Student: The target is nucleoside diphosphate kinase from Clostridium perfringens: MRLEKSLVLIKPDAVERNLIGKILEVYEGAGLKIKAMEMKQINKDFAEKHYEEHRDKQFFNSLIKYITRSPLVALILEGEDAIDKIRSLNGATNPEKAEFGTIRRRFALSGTENSVHASDSIESAEKEIKLWFPKVFYEEICG

The starting minibinder has 64 residues: MSKKERKRLIAILDEIFDILVPAYREVKKSKSPGAKKAAKKLRKAIKRVFEMIQQLKEEEAADQ

The two are predicted to dock like this:
Amino acid sequence: MRLEKSLVLIKPDAVERNLIGKILEVYEGAGLKIKAMEMKQINKDFAEKHYEEHRDKQFFNSLIKYITRSPLVALILEGEDAIDKIRSLNGATNPEKAEFGTIRRRFALSGTENSVHASDSIESAEKEIKLWFPKVFYEEICG
Amino acid sequence: MSKKERKRLIAILDEIFDILVPAYREVKKSKSPGAKKAAKKLRKAIKRVFEMIQQLKEEEAADQ
């Protein structure tokens, strides 16, 4: 039995609409533990590091404008099979294709303004946790 | 130090950090006295590199 961690964002569109509590309830109700939580507004340089793999995509500039426009909440969530569990709770990126009951089906406005992010693998989670929570990452390694 | 030089140094230190972490993880798997000594040295190196990175990033944020 192995605990996993995922980097999760409650994105600006959800924070602007006062959905932080409703979204946290979904994660905690599914048995996930909040290991770190920080509300902040990121700048362009930081956002480009997070989305570096999408730099050549046609939607890149709009994604950067979106994620930097107002505060978001960054989280480390921990739980058994957390990577897959959180992604299942979030639902498909396009809210019209997201299954009933998922966060995106309930709250997302569009494929771009889709309310939440979650790491898509253990490898991505480690990279994202280092970026978003460097002190937590350092303490897990050397603590 | 210029803003450009600081960004370059942060990038180099981050690469060093990324090399040290897997070395430390590997050495921690062994209980031999030599591995324990190496792990302590690697832990100290990681701490110093991490602290330098954090200090430089704080200076970068203050300049914006």
């Amino acid at each position: 039995m192995r605990l996993e961690k995922s980097l999760v964002l409650i994105k600006p569109d959800a924070v602007e609409r006062n959905l932080i509590g409703k979204i946290l309830e979904v994660y905690e109700g599914a048995g996930l533990k909040i290991k770190a939580m920080e509300m902040k507004q990121i700048n362009k340089d930081f956002a480009e590091k997070h989305y570096e793999e999408h730099r050549d995509k046609q939607f890149f500039n709009s994604l950067i404008k979106y994620i930097t426009r107002s505060p978001l909440v960054a989280l480390i969530l921990e739980g058994e099979d957390a990577i897959d569990k959180i992604r299942s709770l979030n639902g498909a990126t396009n809210p019209e294709k997201a299954e009933f009951g998922t966060i995106r089906r309930r709250f997302a406005l569009s494929g771009t303004e889709n309310s939440v992010h979650a790491s898509d693998s253990i490898e991505s989670a480690e990279k994202e946790i280092k970026l978003w929570f460097p002190k937590v990452f350092y303490e897990e390694i050397c603590g | 130090m210029s803003k450009k030089e600081r960004k370059r140094l942060i990038a180099i230190l981050d690469e060093i950090f990324d090399i040290l972490v897997p070395a430390y993880r590997e050495v921690k798997k062994s209980k031999s006295p030599g591995a324990k000594k190496a792990a302590k040295k690697l832990r100290k190196a990681i701490k110093r590199v991490f602290e330098m990175i954090q200090q430089l990033k704080e200076e970068e944020a203050a300049d914006q």

Where do they meet?

Tutor: Two binder helices cover a mostly helical site. The target's P134, F137, Y138, I141 and C142 offer a largely hydrophobic patch, accompanied by the charged D45, E126, K130 and K135. Every verdict on binding here, like every structure, comes from prediction rather than measurement. Each candidate is made from, and compared with, the best design so far, called the reference.

Student: What does D14Y/R43T/Q54F do to the starting binder?

Tutor: Binder D14 forms a salt bridge with target K130, R43 lies against C142 and hydrogen-bonds to its backbone, and Q54 grazes P134. The candidate ranks far worse, with no reliable pose. Losing those polar contacts may be responsible, but no substitution is isolated.

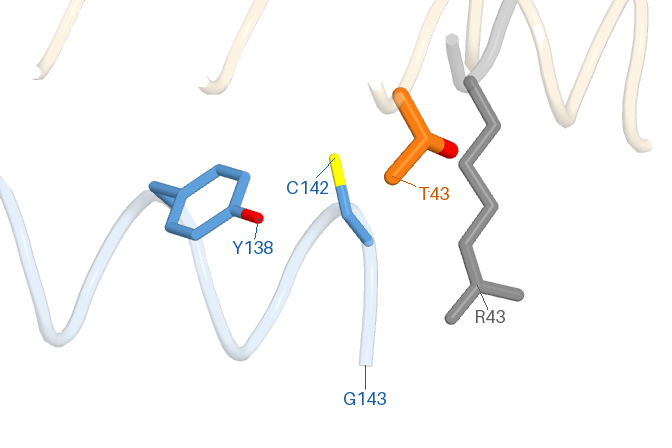
R43T near target Y138, C142 and G143, with the old side chain gray, the new one orange and target residues blue. The close-ups each come from a single predicted structure, whose polar contacts are dashed; only those that persist from model to model count as bonds in the text.

Student: And K7G/R25H?

Tutor: On the binder's first helix, K7 and R25 form salt bridges with target D45 and E126. This ranks far worse, and its placement is uncertain. Glycine has no side chain and histidine is mostly neutral, so both bridges probably disappear.

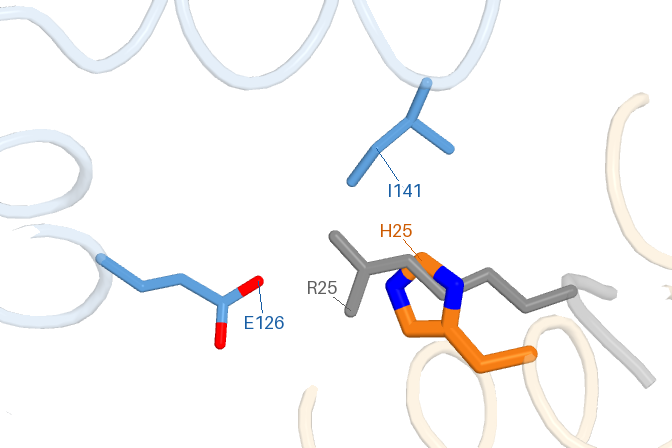
R25H beside target E126 and I141.

Student: What about I12E/K28R/Q54M?

Tutor: Binder I12 and K28 have no lasting target contact, and Q54 only brushes P134. The candidate ranks better and becomes the reference. R28 hydrogen-bonds to the backbone of target I141, M54 rests on P134 and K135, and E12 has no steady partner. Arginine's reach and methionine's flexible, nonpolar chain could both contribute.

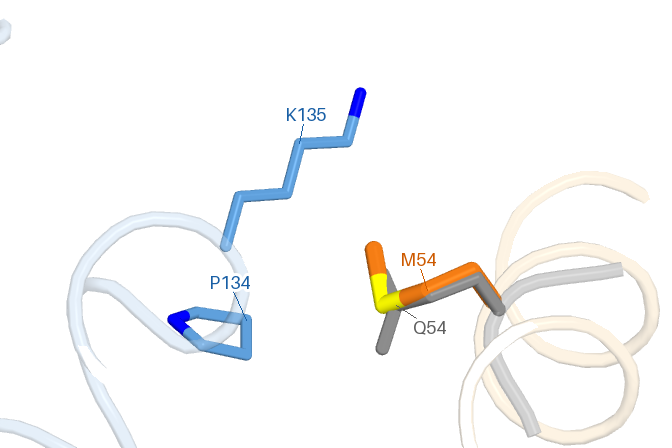
Q54M beside target P134 and K135.

Student: How does K7H/D14E/R25H fare?

Tutor: The old residues pair with target D45, K130 and E126, respectively. It ranks far worse, without a dependable pose. Glutamate keeps the charge at 14, so I suspect the two lost positive charges, though its extra length could matter too.

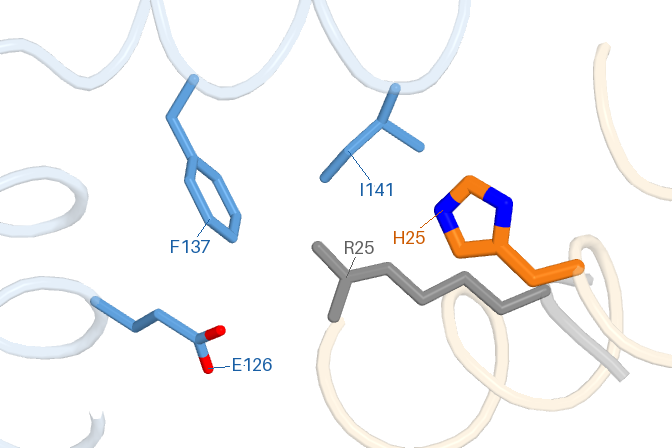
R25H with target E126, F137 and I141.

Student: What happens with K47M alone?

Tutor: K47, on the binder's second helix, leans on target Y138. The substitution ranks worse. Methionine touches the same ring, so the contacts leave this unexplained.

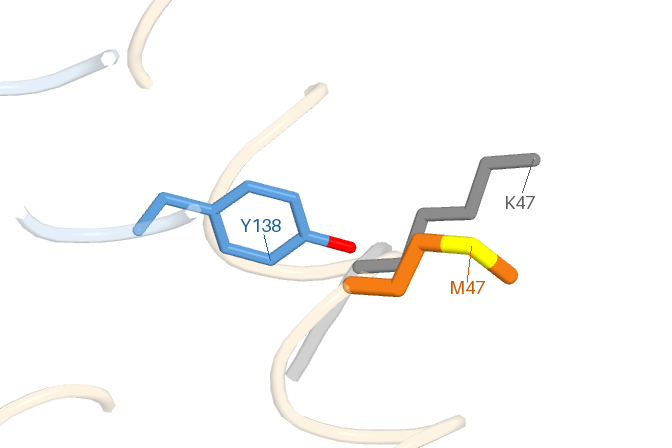
K47M beside target Y138.

Student: And F17M/R43I/Q64H?

Tutor: In the reference, F17 lies against target K130 and F137, R43 against C142, and the terminal Q64 hydrogen-bonds to N43. The result ranks far worse and cannot be placed reliably. Removing an aromatic ring from the hydrophobic patch is one plausible cause among three changes.

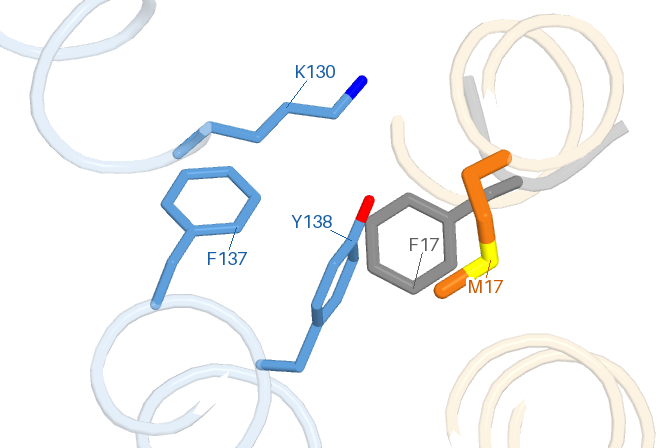
F17M among target K130, F137 and Y138.

Student: What of K47I/F50W?

Tutor: Both binder residues touch target Y138, and F50 also covers P134 and K135. This pair ranks far worse, leaving no trustworthy pose. Tryptophan may be too bulky, or isoleucine a poor substitute for lysine's long, charged chain.

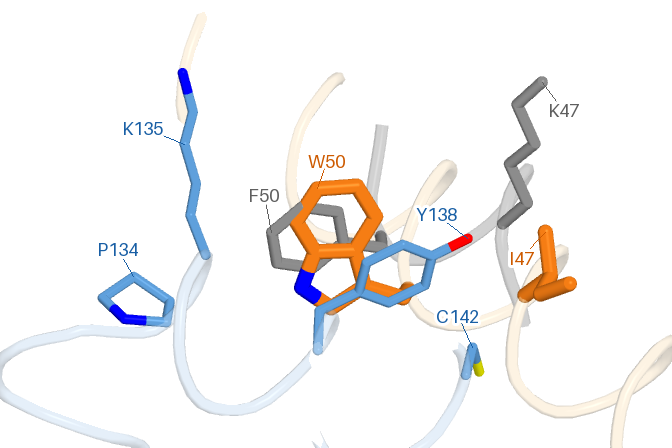
K47I/F50W with target P134, K135, Y138 and C142.

Student: How about D18M?

Tutor: Binder D18 joins D14 in pairing with target K130. Replacing it ranks worse. Methionine still touches the lysine but cannot form a salt bridge, suggesting that charge matters here beyond simple contact.

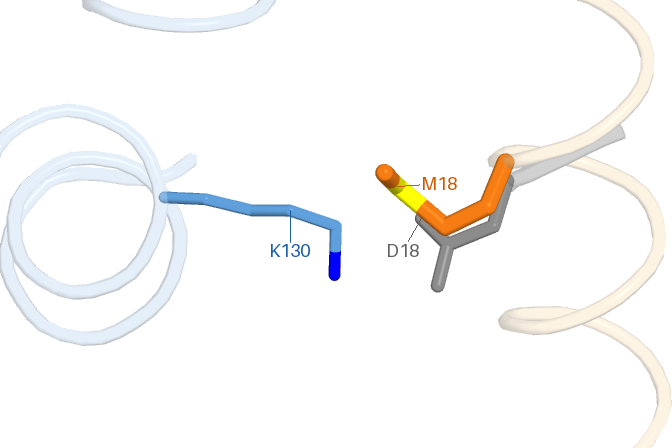
D18M beside target K130.

Student: And R25K/F50Y?

Tutor: R25 pairs with target E126, while F50 sits on P134, K135 and Y138. The candidate ranks worse, with an uncertain pose. Both changes are conservative, so lysine's shorter reach or tyrosine's added hydroxyl may be enough to disturb the fit.

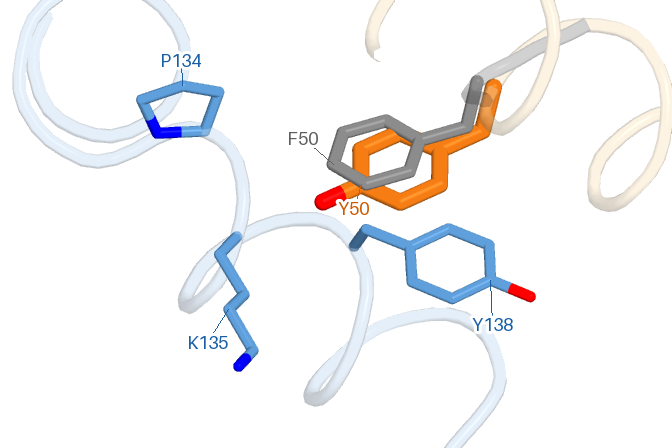
F50Y against target P134, K135 and Y138.

Student: Where does K7Y/M54I land?

Tutor: K7 bridges to target D45, and M54 contacts P134 and K135. It ranks far worse and yields no convincing pose. Tyrosine removes a charge, and branched isoleucine may fit less easily than methionine.

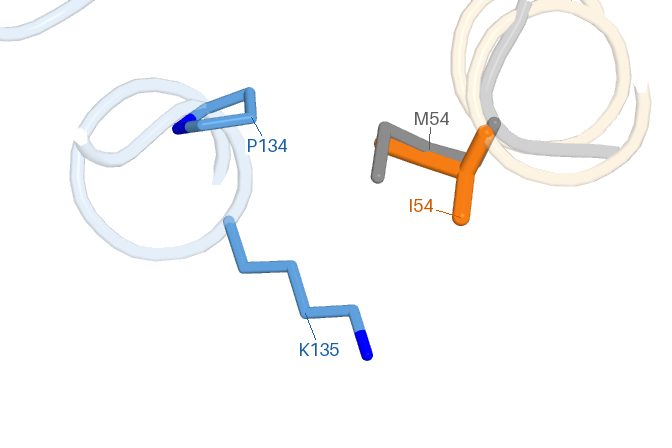
M54I beside target P134 and K135.

Student: What about D14I/F17K/R25A?

Tutor: D14 and R25 pair with target K130 and E126, and F17 meets K130 and F137. This ranks far worse, with no reliable placement. Plausibly, two bridges vanish while the new lysine repels target K130.

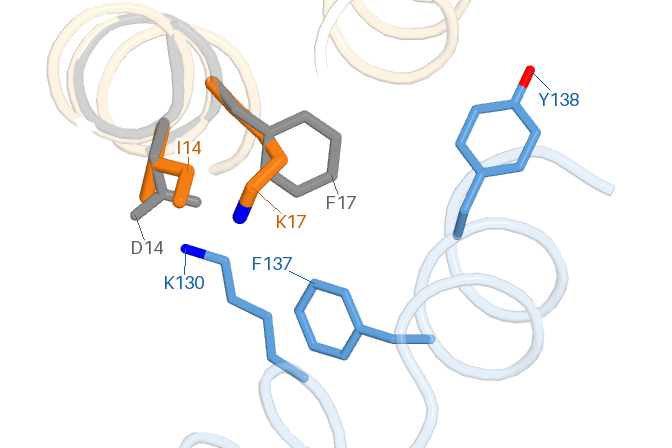
F17K and D14I, laid onto the earlier design's pose, near target K130, F137 and Y138.

Student: And Y24L/R43K?

Tutor: Y24 rests on target I141 and C142, and R43 on C142. The pair ranks better and is carried into the reference. L24 only skims those residues, while K43 keeps the C142 contact and hydrogen-bonds to its backbone, as arginine did in the starting design. Regaining that bond may help, though the smaller leucine could also contribute.

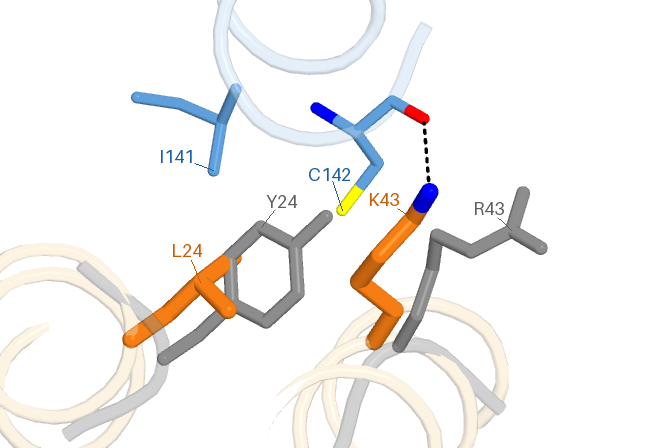
Y24L/R43K beside target I141 and C142.

Student: What does K36P do?

Tutor: K36, in the binder's second helix, has no steady target contact. The candidate ranks about the same and is not kept. Proline makes no contact either; it often disrupts helices but appears tolerated here.

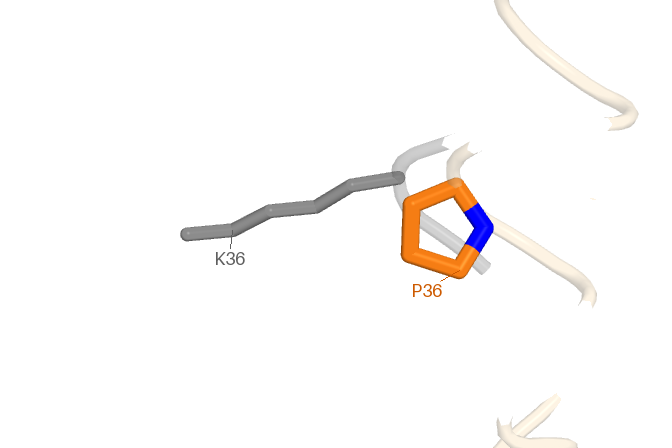
K36P, with no target residue close enough to draw.

Student: And S32A?

Tutor: S32 sits in a binder loop without a regular target partner. The ranking hardly moves, so the reference stays. Alanine likewise engages nothing, which probably explains it.

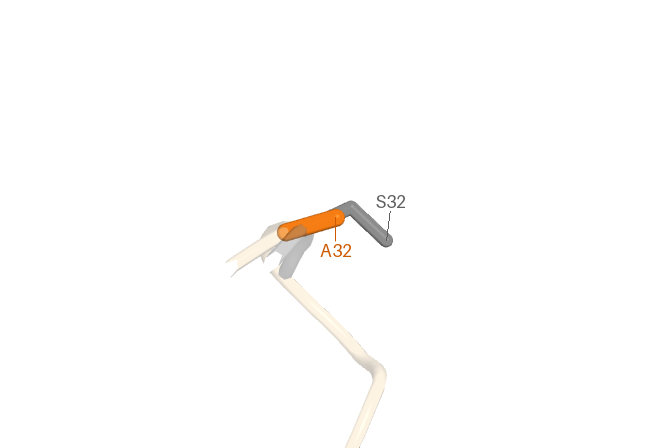
S32A, with no target residue within drawing range.

Student: How about E15V?

Tutor: E15, on the binder's first helix, makes no lasting contact with the target. This ranks roughly level, leaving the reference unchanged. Valine gains no contact, and this charge seems dispensable.

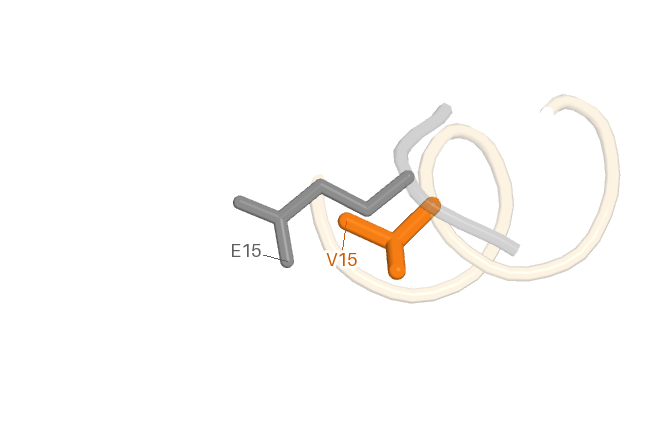
E15V, with no target residue near enough to show.

Student: What happens with L24H/I46F?

Tutor: L24 lightly touches target I141 and C142, and I46 nestles against Y138 and C142. The candidate ranks far worse, and its pose is unreliable. Phenylalanine may crowd the patch, or polar histidine may suit it poorly.

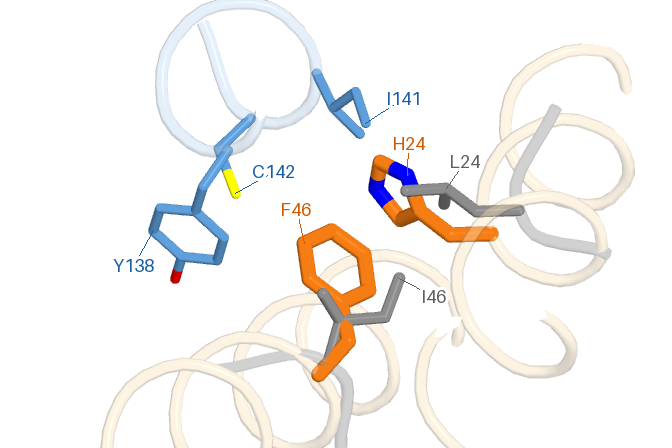
L24H/I46F with target Y138, I141 and C142.

Student: And S32A/R48I?

Tutor: Neither the binder's loop residue S32 nor R48, on its second helix, steadily touches the target. Together the substitutions rank better, and both enter the reference. Neither gains a contact, so the interface offers no explanation. Since S32A alone changes little, R48I or the combination is the likely source.

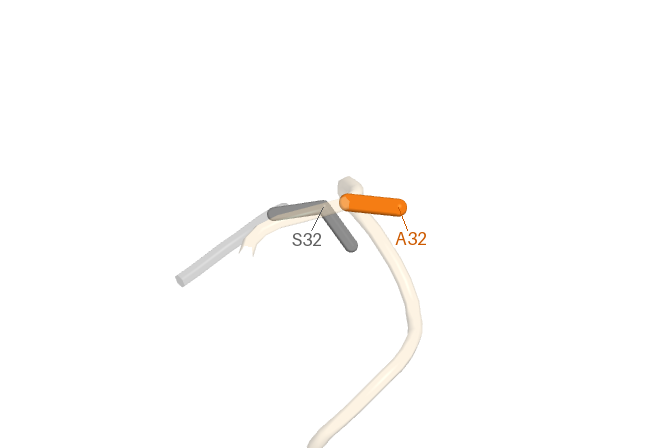
S32A, with no target residue close enough to appear.

Student: What about P22A?

Tutor: P22 lies within the binder's first helix, with no stable target contact. Alanine ranks better, giving a new reference. It adds no contact, but it restores a backbone hydrogen-bond donor, which may steady the helix carrying V21 and R25.

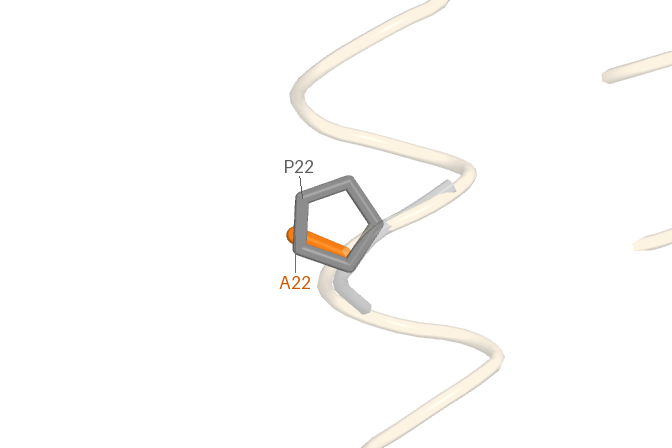
P22A, with no target residue near enough to draw.

Student: Which design is best overall?

Tutor: The one carrying I12E/P22A/Y24L/K28R/S32A/R43K/R48I/Q54M, which ranks far better than the start and has a confidently predicted interface: MSKKERKRLIAELDEIFDILVAALREVRKSKAPGAKKAAKKLKKAIKIVFEMIMQLKEEEAADQ

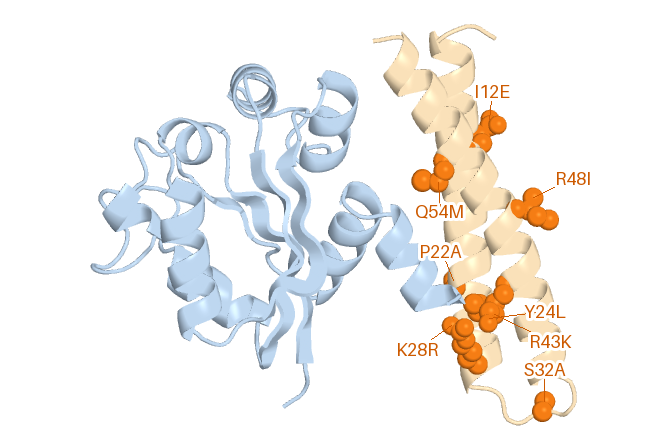
The final complex, with the target pale blue, the binder pale orange and side chains that differ from the start as orange spheres.

Student: So what does this target want from a binder?

Tutor: The predictions favor a hydrophobic center: binder F17 on target K130 and F137, V21 on I141, I46 on Y138 and C142, F50 on P134, K135 and Y138, and M54 on P134. Around it they favor complementary charges, with binder K7 facing D45, D14 and D18 facing K130, and R25 facing E126. Binder R28 and K43 reach the target backbone at I141 and C142, and Q64 hydrogen-bonds to N43 and D45, although binder E60 sits near the like-charged D45.

Single substitutions support aspartate at binder position 18 and lysine at 47 over methionine, and alanine over proline at 22. The rest is inferred from contacts and grouped changes, on which the predictions discourage removing salt bridges, replacing the ring at 17, or enlarging the side chains at 46 and 50.